# Reshaping a nanobody against a bacterial dehydratase

The target is a putative bacterial pterin-4-alpha-carbinolamine dehydratase. The site spans a helical patch and neighbouring strands and loops, mixing hydrophobic side chains with lysines. The binder is a 121-residue nanobody.

Target sequence: MKRLSERAFEKLNNASKALKNNEVLEYLHQLDNWIIAKEGETSQLHKSYKFKNFIEALEFTNRIGAIAEEYNHHPAILTEWGKVEVRWWTHSVGGLHLNDFIMAEKSDGLLR

Starting nanobody: QVQLQESGGGLVQAGGSLRLSCAASRSISKVYQMNWYRQPPGMQRELVATILEDDYPIYADSVKGRFTISRDRARNTVYLQMNSLKPEDTGVYYCNAQVELWSRYGQGSYWGQGTQVTVSS

Computed backbone of the complex, before any changes:
């Protein structure tokens, strides 16, 4: 299995499908403290980030937004004083796709 | 601080069964996910089973159908029932909890010390 850092963002089409469970576990292992949360039947990658205040939380939120626009793949973001929660999933497959793991890794990279 | 303690490892013949337990030292009110990893001799640690917040289990292909992950919330304990064991299942098994922590980047990770499982032919 290739590392996430070696994988390119994939163009989705009608044949695209949610990852198999073994693929999910292998990619999840490569991420730093991301978890799988369920929204109804839909699996989503989730991570909660802490910040000193609301300004820093908003700055991170905007940086997530920038990569979302760059890749035309958009997360759910909850921004509160001192906290940002980020969720990635792929609507067209109703769950998790490789792209979601790539975006999770890129999200962590924004703090470096 | 939460401590995780694995137990139930040991030496077993191929085809046998073991049940691993992972007990938390106290109640963790915000546990997102519990994981079982294993580290075979001379190899890197691998994730073999996960139980999500809603108790939905996910397994690696190498253990699917043979291993069952479960949770007893009242006892703060996660189990890994391992049936039809193979020599390839030999390794140190680690429990991991992913939790929400207010004093960090919102999430934290706790690891147990591991329990040895040895499957002989």

Every structure and binding outcome here is computed, not measured in the lab. Numbering runs sequentially along each chain, not by an antibody scheme. Each round replaces residues in the nanobody's binding loops (CDR1 to CDR3) and is compared with the working design, the best so far.

## Round 1: glutamine in place of Glu100, tyrosine of Arg104, alanine of Gly106

Q: In CDR3, Glu100 sits near the target's like-charged Glu85, Arg104 has no steady partner and Gly106 grazes target Ser48. Would dropping this variant mean missing a better binder?

A: No, predicted binding is about the same, so the starting design stays. The like-charge pairing goes, but the new residues only brush target Lys50 or Lys83.

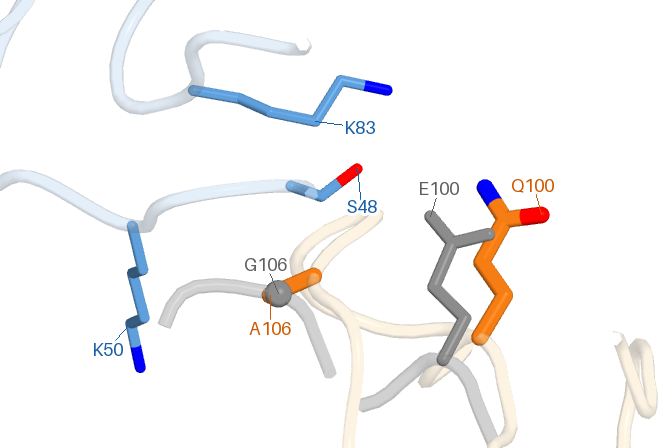
Gln100 and Ala106 near target Ser48, Lys50 and Lys83, with old side chains gray, new ones orange and target residues blue. Here and below, any dashes link polar atoms that lie close in one sampled model; the text follows the consensus of the predictions, so the two can differ.

## Round 2: arginine in place of Tyr32, methionine of Leu52

Q: Tyr32 in CDR1 rests on target Ile35 and His46, and Leu52 in CDR2 on Ile36 and Lys38. Is this variant affinity-enhancing, affinity-reducing or neutral?

A: Affinity-reducing, by prediction. No reliable binding pose emerges, and either replacement could be responsible.

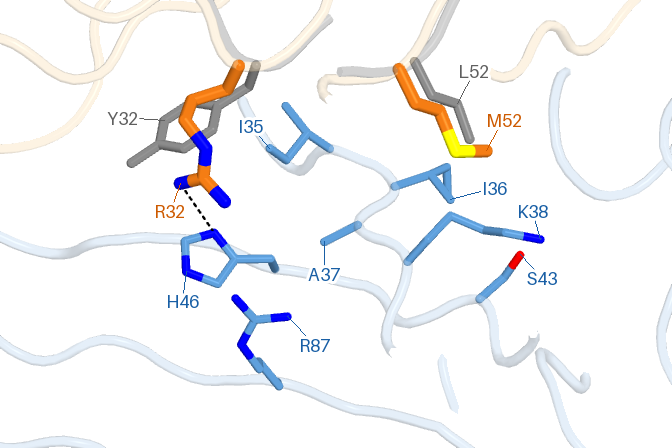
Arg32 and Met52 with target Ile35, Ile36, Lys38 and His46.

## Round 3: phenylalanine in place of Leu52

Q: Leu52 lies against target Ile36 and Lys38. Briefly, what does this replacement alone do to binding?

A: It greatly impairs predicted binding, leaving no trustworthy pose. Both residues are hydrophobic, so the rigid ring's size or shape is the likely problem.

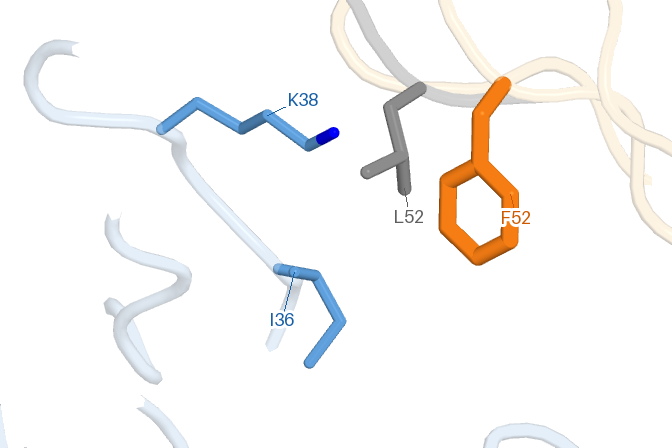
Phe52 with target Ile36 and Lys38.

## Round 4: aspartate in place of Tyr56, leucine of Ile58, valine of Arg104

Q: In CDR2, Tyr56 skims target Asn21 and Lys38, while Ile58 packs against Asn21 and Leu25. Arg104 lacks a steady partner. Would one anticipate weaker binding?

A: No, better binding is predicted, and this becomes the working design. Asp56 forms a salt bridge with target Lys38, Leu58 keeps the same partners and Val104 brushes Lys50. The charge pair plausibly helps, though it is not tested alone.

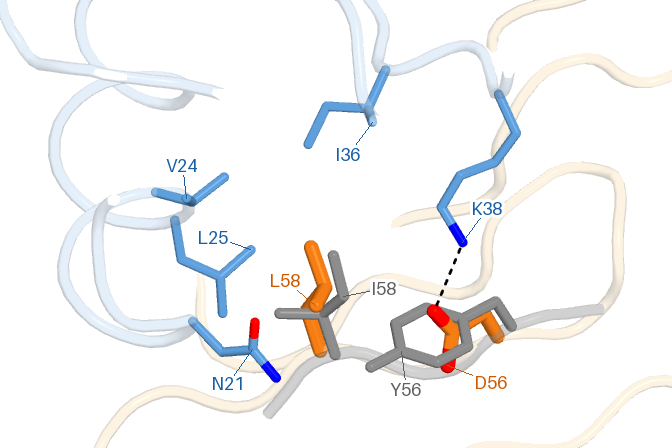
Asp56 and Leu58 with target Asn21, Leu25 and Lys38.

## Round 5: threonine in place of Leu52, glutamine of Asp54, isoleucine of Leu58

Q: In CDR2, Leu52 touches target Ile36, Asp54 has a salt bridge to Lys38, and Leu58 meets Asn21 and Leu25. Is this variant worth pursuing?

A: No, it is predicted to bind worse, with no dependable pose. Shrinking residue 52 or removing the charge at 54 could each be costly.

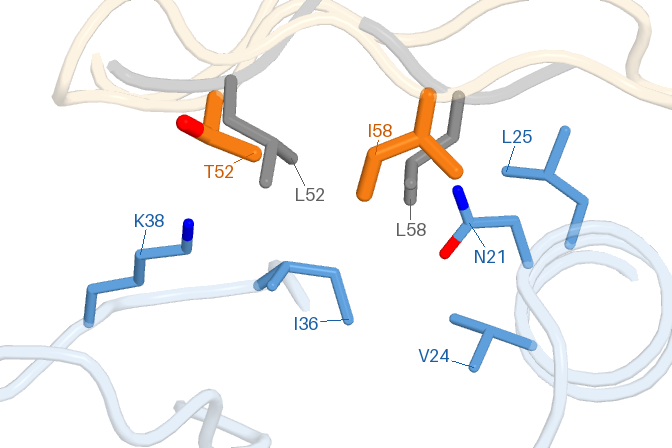
Thr52 and Ile58 with target Leu25, Ile36 and Lys38.

## Round 6: glycine in place of Tyr59, tryptophan of Tyr105 and Ser109

Q: Tyr59 in CDR2 grazes the target's helical patch. In CDR3, Tyr105 leans on target Lys50 and Ser109 hydrogen-bonds to Asn33. Would discarding this variant lose a better binder?

A: No, predicted binding declines. Gly59 and Trp105 make only glancing contact. Trp109 covers target Asn33 and Ile35, but the nanobody's Tyr32 and Gln98 lose interactions with those same residues, suggesting crowding.

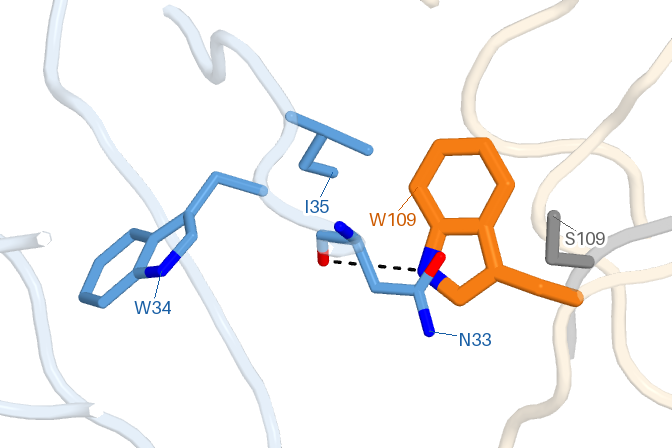
Trp109 with target Asn33, Trp34 and Ile35.

## Round 7: asparagine in place of Asp54, phenylalanine of Leu58, leucine of Tyr105

Q: Asp54 pairs with target Lys38, Leu58 sits on Asn21 and Leu25, and Tyr105 on Lys50. Does this set enhance affinity, reduce it or leave it unchanged?

A: It sharply reduces predicted affinity, and the pose is uncertain. Lost charge at 54 and added bulk at 58 are both suspects.

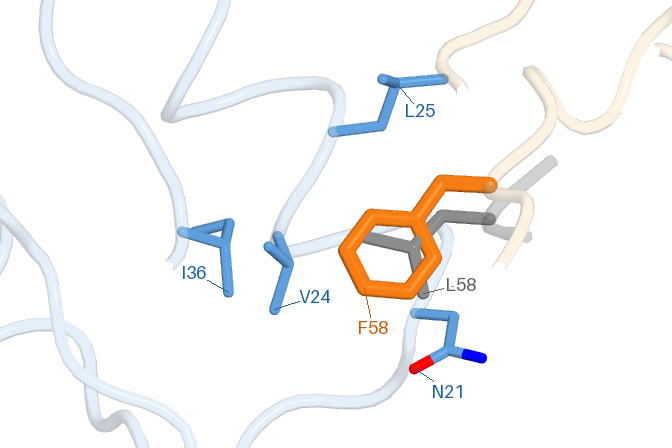
Phe58 with target Asn21, Val24, Leu25 and Ile36.

## Round 8: isoleucine in place of Leu58 and Gln98

Q: Leu58 contacts target Asn21 and Leu25. Gln98 in CDR3 touches Asn33 and Ile35, hydrogen-bonding to the former. In short, what happens to binding?

A: It improves in the model, and both replacements carry forward. Ile58 keeps its partners, Ile98 packs without the hydrogen bond, and the nanobody's Glu100 gains a salt bridge to target Lys50. A hydrocarbon side chain may suit target Ile35 better, but the credit cannot be divided.

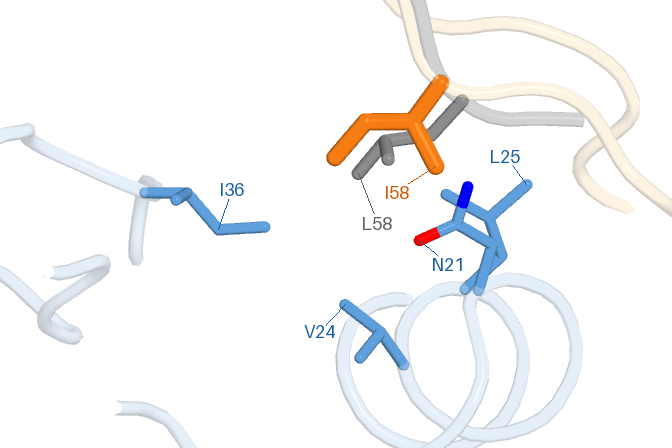
Ile58 with target Asn21, Val24, Leu25 and Ile36.

## Round 9: serine in place of Ile58, histidine of Tyr105 and Ser109

Q: Ile58 covers target Asn21 and Leu25, Tyr105 meets Leu111 and the Lys50 backbone, and Ser109 bonds to Asn33. Should we expect weaker binding?

A: Yes, much weaker binding is predicted, without a convincing pose. Small, polar serine probably covers target Leu25 poorly, though the histidines may also contribute.

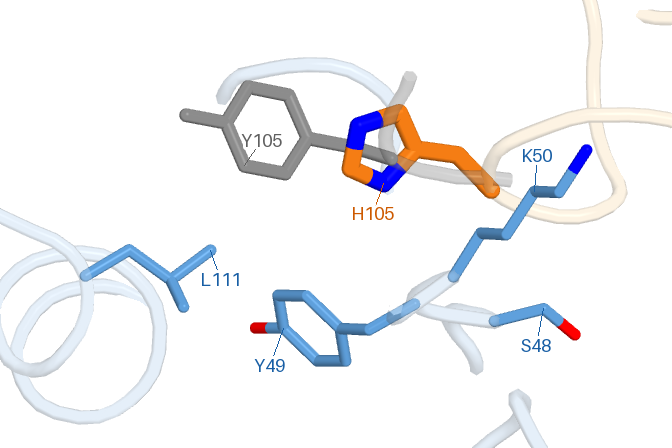
His105 with target Tyr49, Lys50 and Leu111.

## Round 10: arginine in place of Ser103

Q: Ser103 in CDR3 makes no lasting target contact. Is this replacement worth pursuing?

A: Not for binding, which is predicted to stay about level, so serine remains. Arginine finds no partner either, probably leaving its charge little to act on.

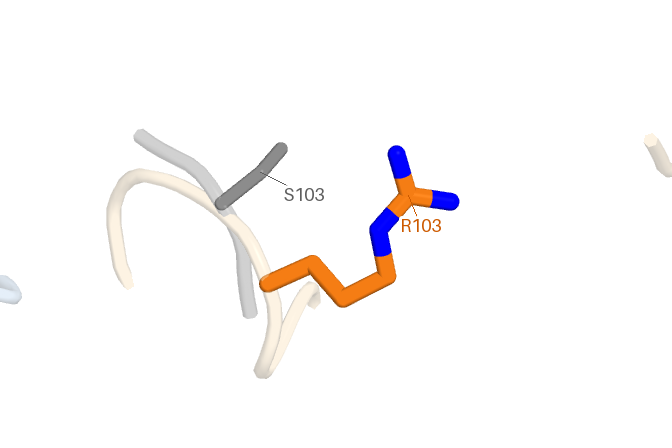
Arg103, with no target residue close enough to draw.

## Round 11: glutamate in place of Asp54, tyrosine of Ile58, arginine of Val104

Q: Asp54 now only grazes target Lys38, Ile58 packs against Asn21 and Leu25, and Val104 brushes Lys50. Would skipping this variant mean missing a better binder?

A: No, predicted binding falls steeply. Glu54 rests on target Lys38, Tyr58 extends to Val24 and Ile36, and Arg104 skims Gly82 and Lys83. The nanobody's Glu100 loses its salt bridge, so the added bulk may shift the overall fit.

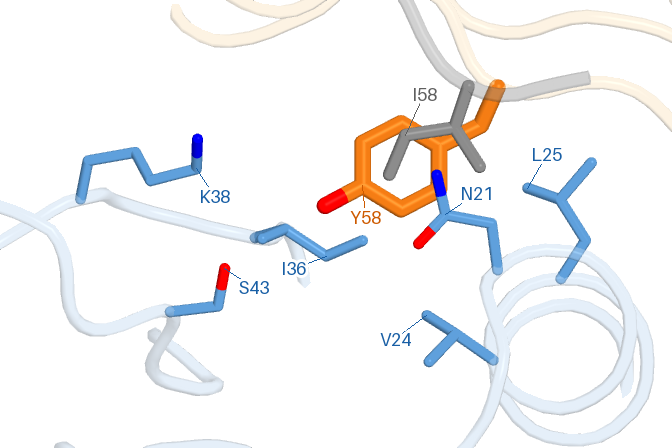
Tyr58 with target Asn21, Val24, Leu25 and Ile36.

## Round 12: arginine in place of Ile58, glutamine of Glu100

Q: Ile58 lies on target Asn21 and Leu25, and Glu100 pairs with Lys50. Is this variant enhancing, reducing or neutral for affinity?

A: Strongly reducing, by prediction. Arg58 hydrogen-bonds to target Asn21 but brings positive charge near Lys38, while Gln100 loses steady contact. Glutamine was tolerated in round 1, before that salt bridge existed, so either replacement may matter here.

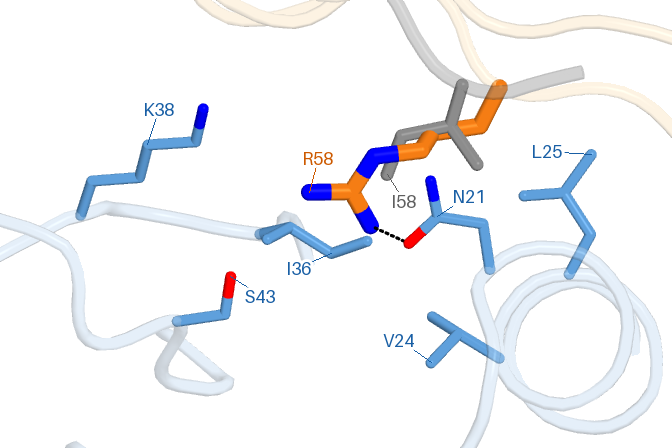
Arg58 with target Asn21, Leu25 and Lys38.

## Round 13: lysine in place of Tyr32, tyrosine of Val104, phenylalanine of Gln107

Q: Tyr32 touches target Ile35 and Val104 grazes Lys50. Gln107 in CDR3 hydrogen-bonds to Asn33, His46 and Ser48. Briefly, how does binding respond?

A: Predicted binding improves, and all three join the working design. Lys32 still meets target Ile35, and Tyr104 reaches Trp81. Phe107 lies across Ile35, His46, Lys47 and Ser48, keeping a backbone bond to Ser48. Aromatic packing may outweigh the lost hydrogen bonds, though no replacement is isolated.

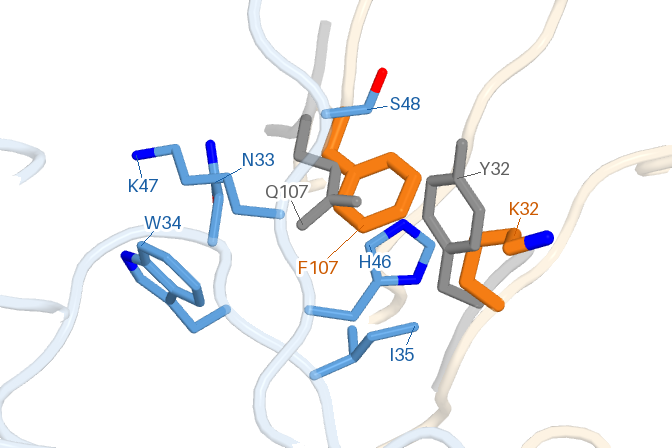
Phe107 and Lys32 with target Ile35, His46, Lys47 and Ser48.

## Round 14: methionine in place of Leu52 and Phe107, aspartate of Glu100

Q: Leu52 touches target Ile36, Glu100 now bonds to Ser48 and Lys83, and Phe107 spans Ile35 and His46 to Ser48. Would one anticipate poorer binding?

A: Yes, the prediction is weaker. Met52 adds contact with target Lys38, but the nanobody's Asp54 loses its salt bridge there. Asp100 keeps Lys83, Met107 loses His46, and both give up hydrogen bonds to Ser48. These losses may add up.

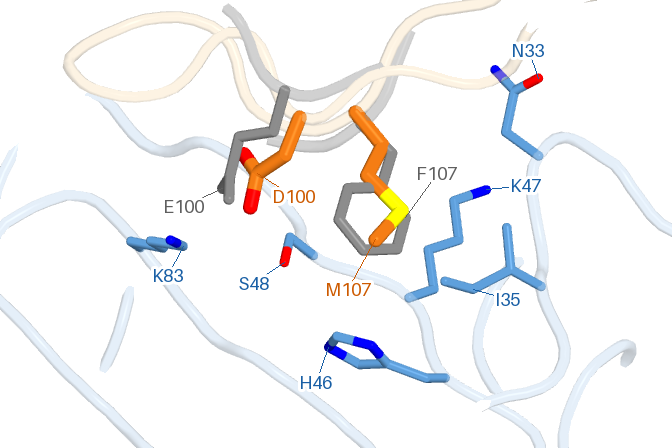
Met107 and Asp100 with target His46, Ser48 and Lys83.

## Round 15: phenylalanine in place of Leu52, asparagine of Gly108

Q: Leu52 rests on target Ile36, and Gly108 in CDR3 skims Asn33. Does this variant merit pursuing?

A: No, it is predicted to bind far worse. Both positions keep their partners, so the contacts explain little. Phe52 is the likelier cause, given round 3.

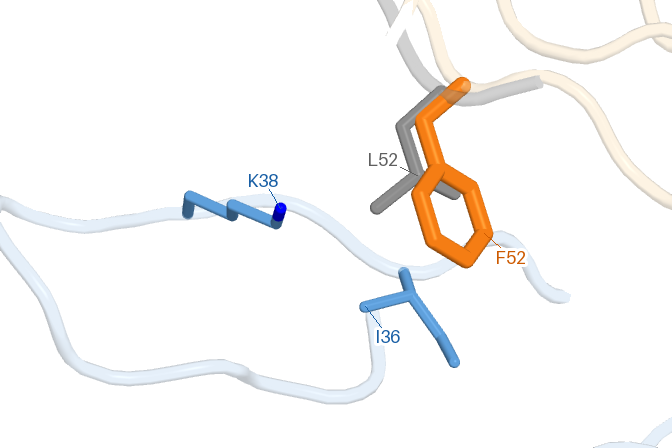
Phe52 with target Ile36 and Lys38.

## Round 16: tyrosine in place of Asp56, serine of Tyr104, proline of Gly106

Q: Asp56 pairs with target Lys38, Tyr104 lies on Trp81, and Gly106 grazes Ser48 to Lys50. Would dropping this variant cost us a better binder?

A: No, predicted binding declines sharply. Pro106 packs against target Tyr49 and Lys50, but Tyr56 loses the salt bridge and Ser104 leaves Trp81. Those losses, or proline's stiffer backbone, could explain it.

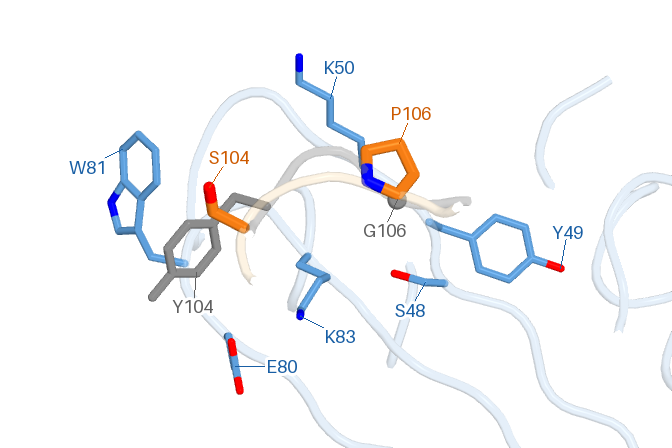
Ser104 and Pro106 with target Tyr49, Lys50, Trp81 and Lys83.

## Round 17: glycine in place of Tyr105

Q: Tyr105 now only brushes target Lys50. Is this replacement affinity-enhancing, affinity-reducing or neutral?

A: Affinity-enhancing, by prediction, and it is kept. Gly105 merely skims target Lys50 and Lys83, so contacts do not explain the gain. Glycine may let the loop settle more easily.

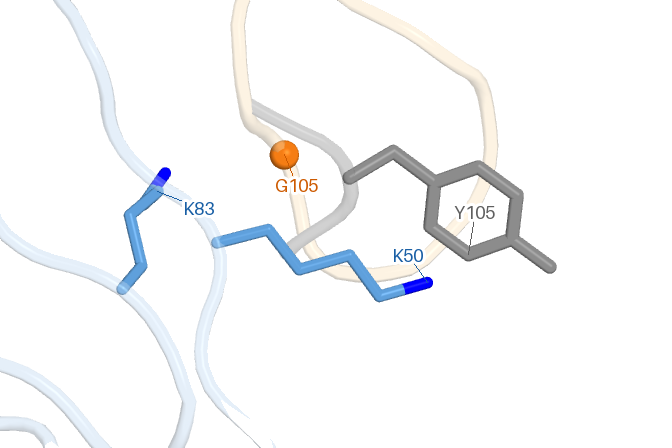
Gly105 with target Lys50 and Lys83.

## The resulting design

Round 17 gives the best design, with a confidently modelled interface and far better predicted binding than the start. Its new residues are Lys32, Asp56, Ile98, Tyr104, Gly105 and Phe107.

Final nanobody: QVQLQESGGGLVQAGGSLRLSCAASRSISKVKQMNWYRQPPGMQRELVATILEDDDPIYADSVKGRFTISRDRARNTVYLQMNSLKPEDTGVYYCNAIVELWSYGGFGSYWGQGTQVTVSS

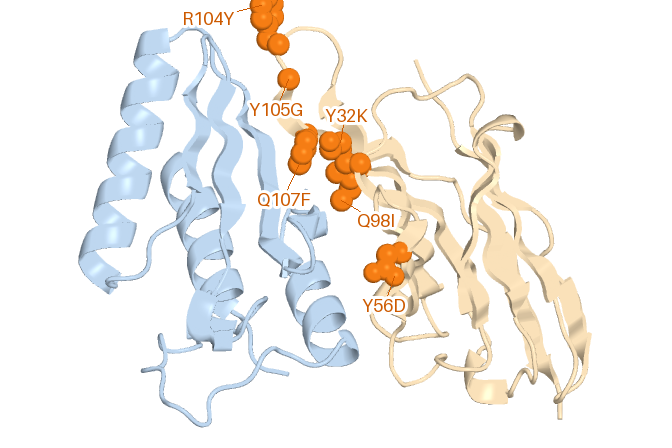
The final complex, with the target pale blue, the nanobody pale orange and changed side chains as orange spheres.

## What this target wants

In CDR2, the predictions favor medium, branched hydrophobic side chains: Leu52 on target Ile36, and Ile58 on Asn21 and Leu25. They also favor negative charge near target Lys38, supplied by Asp56 and at times Asp54. The nanobody's unchanged framework residues Tyr37, Arg45, Leu47 and Asp61 hold the helical patch.

Around target Ile35, the favored design gathers Lys32, Gln33, Ile98 and aromatic Phe107, whose backbone bonds to target Ser48. Its Glu100 pairs with target Lys83, Ser109 bonds to target Asn33, and glycine beats tyrosine at 105.

The clearest thing to avoid is phenylalanine at 52. Aromatic, small polar or positive residues at 58 also accompany large predicted losses. Those come from grouped replacements, like most lessons here, so they are less certain than the single tests at 52 and 105.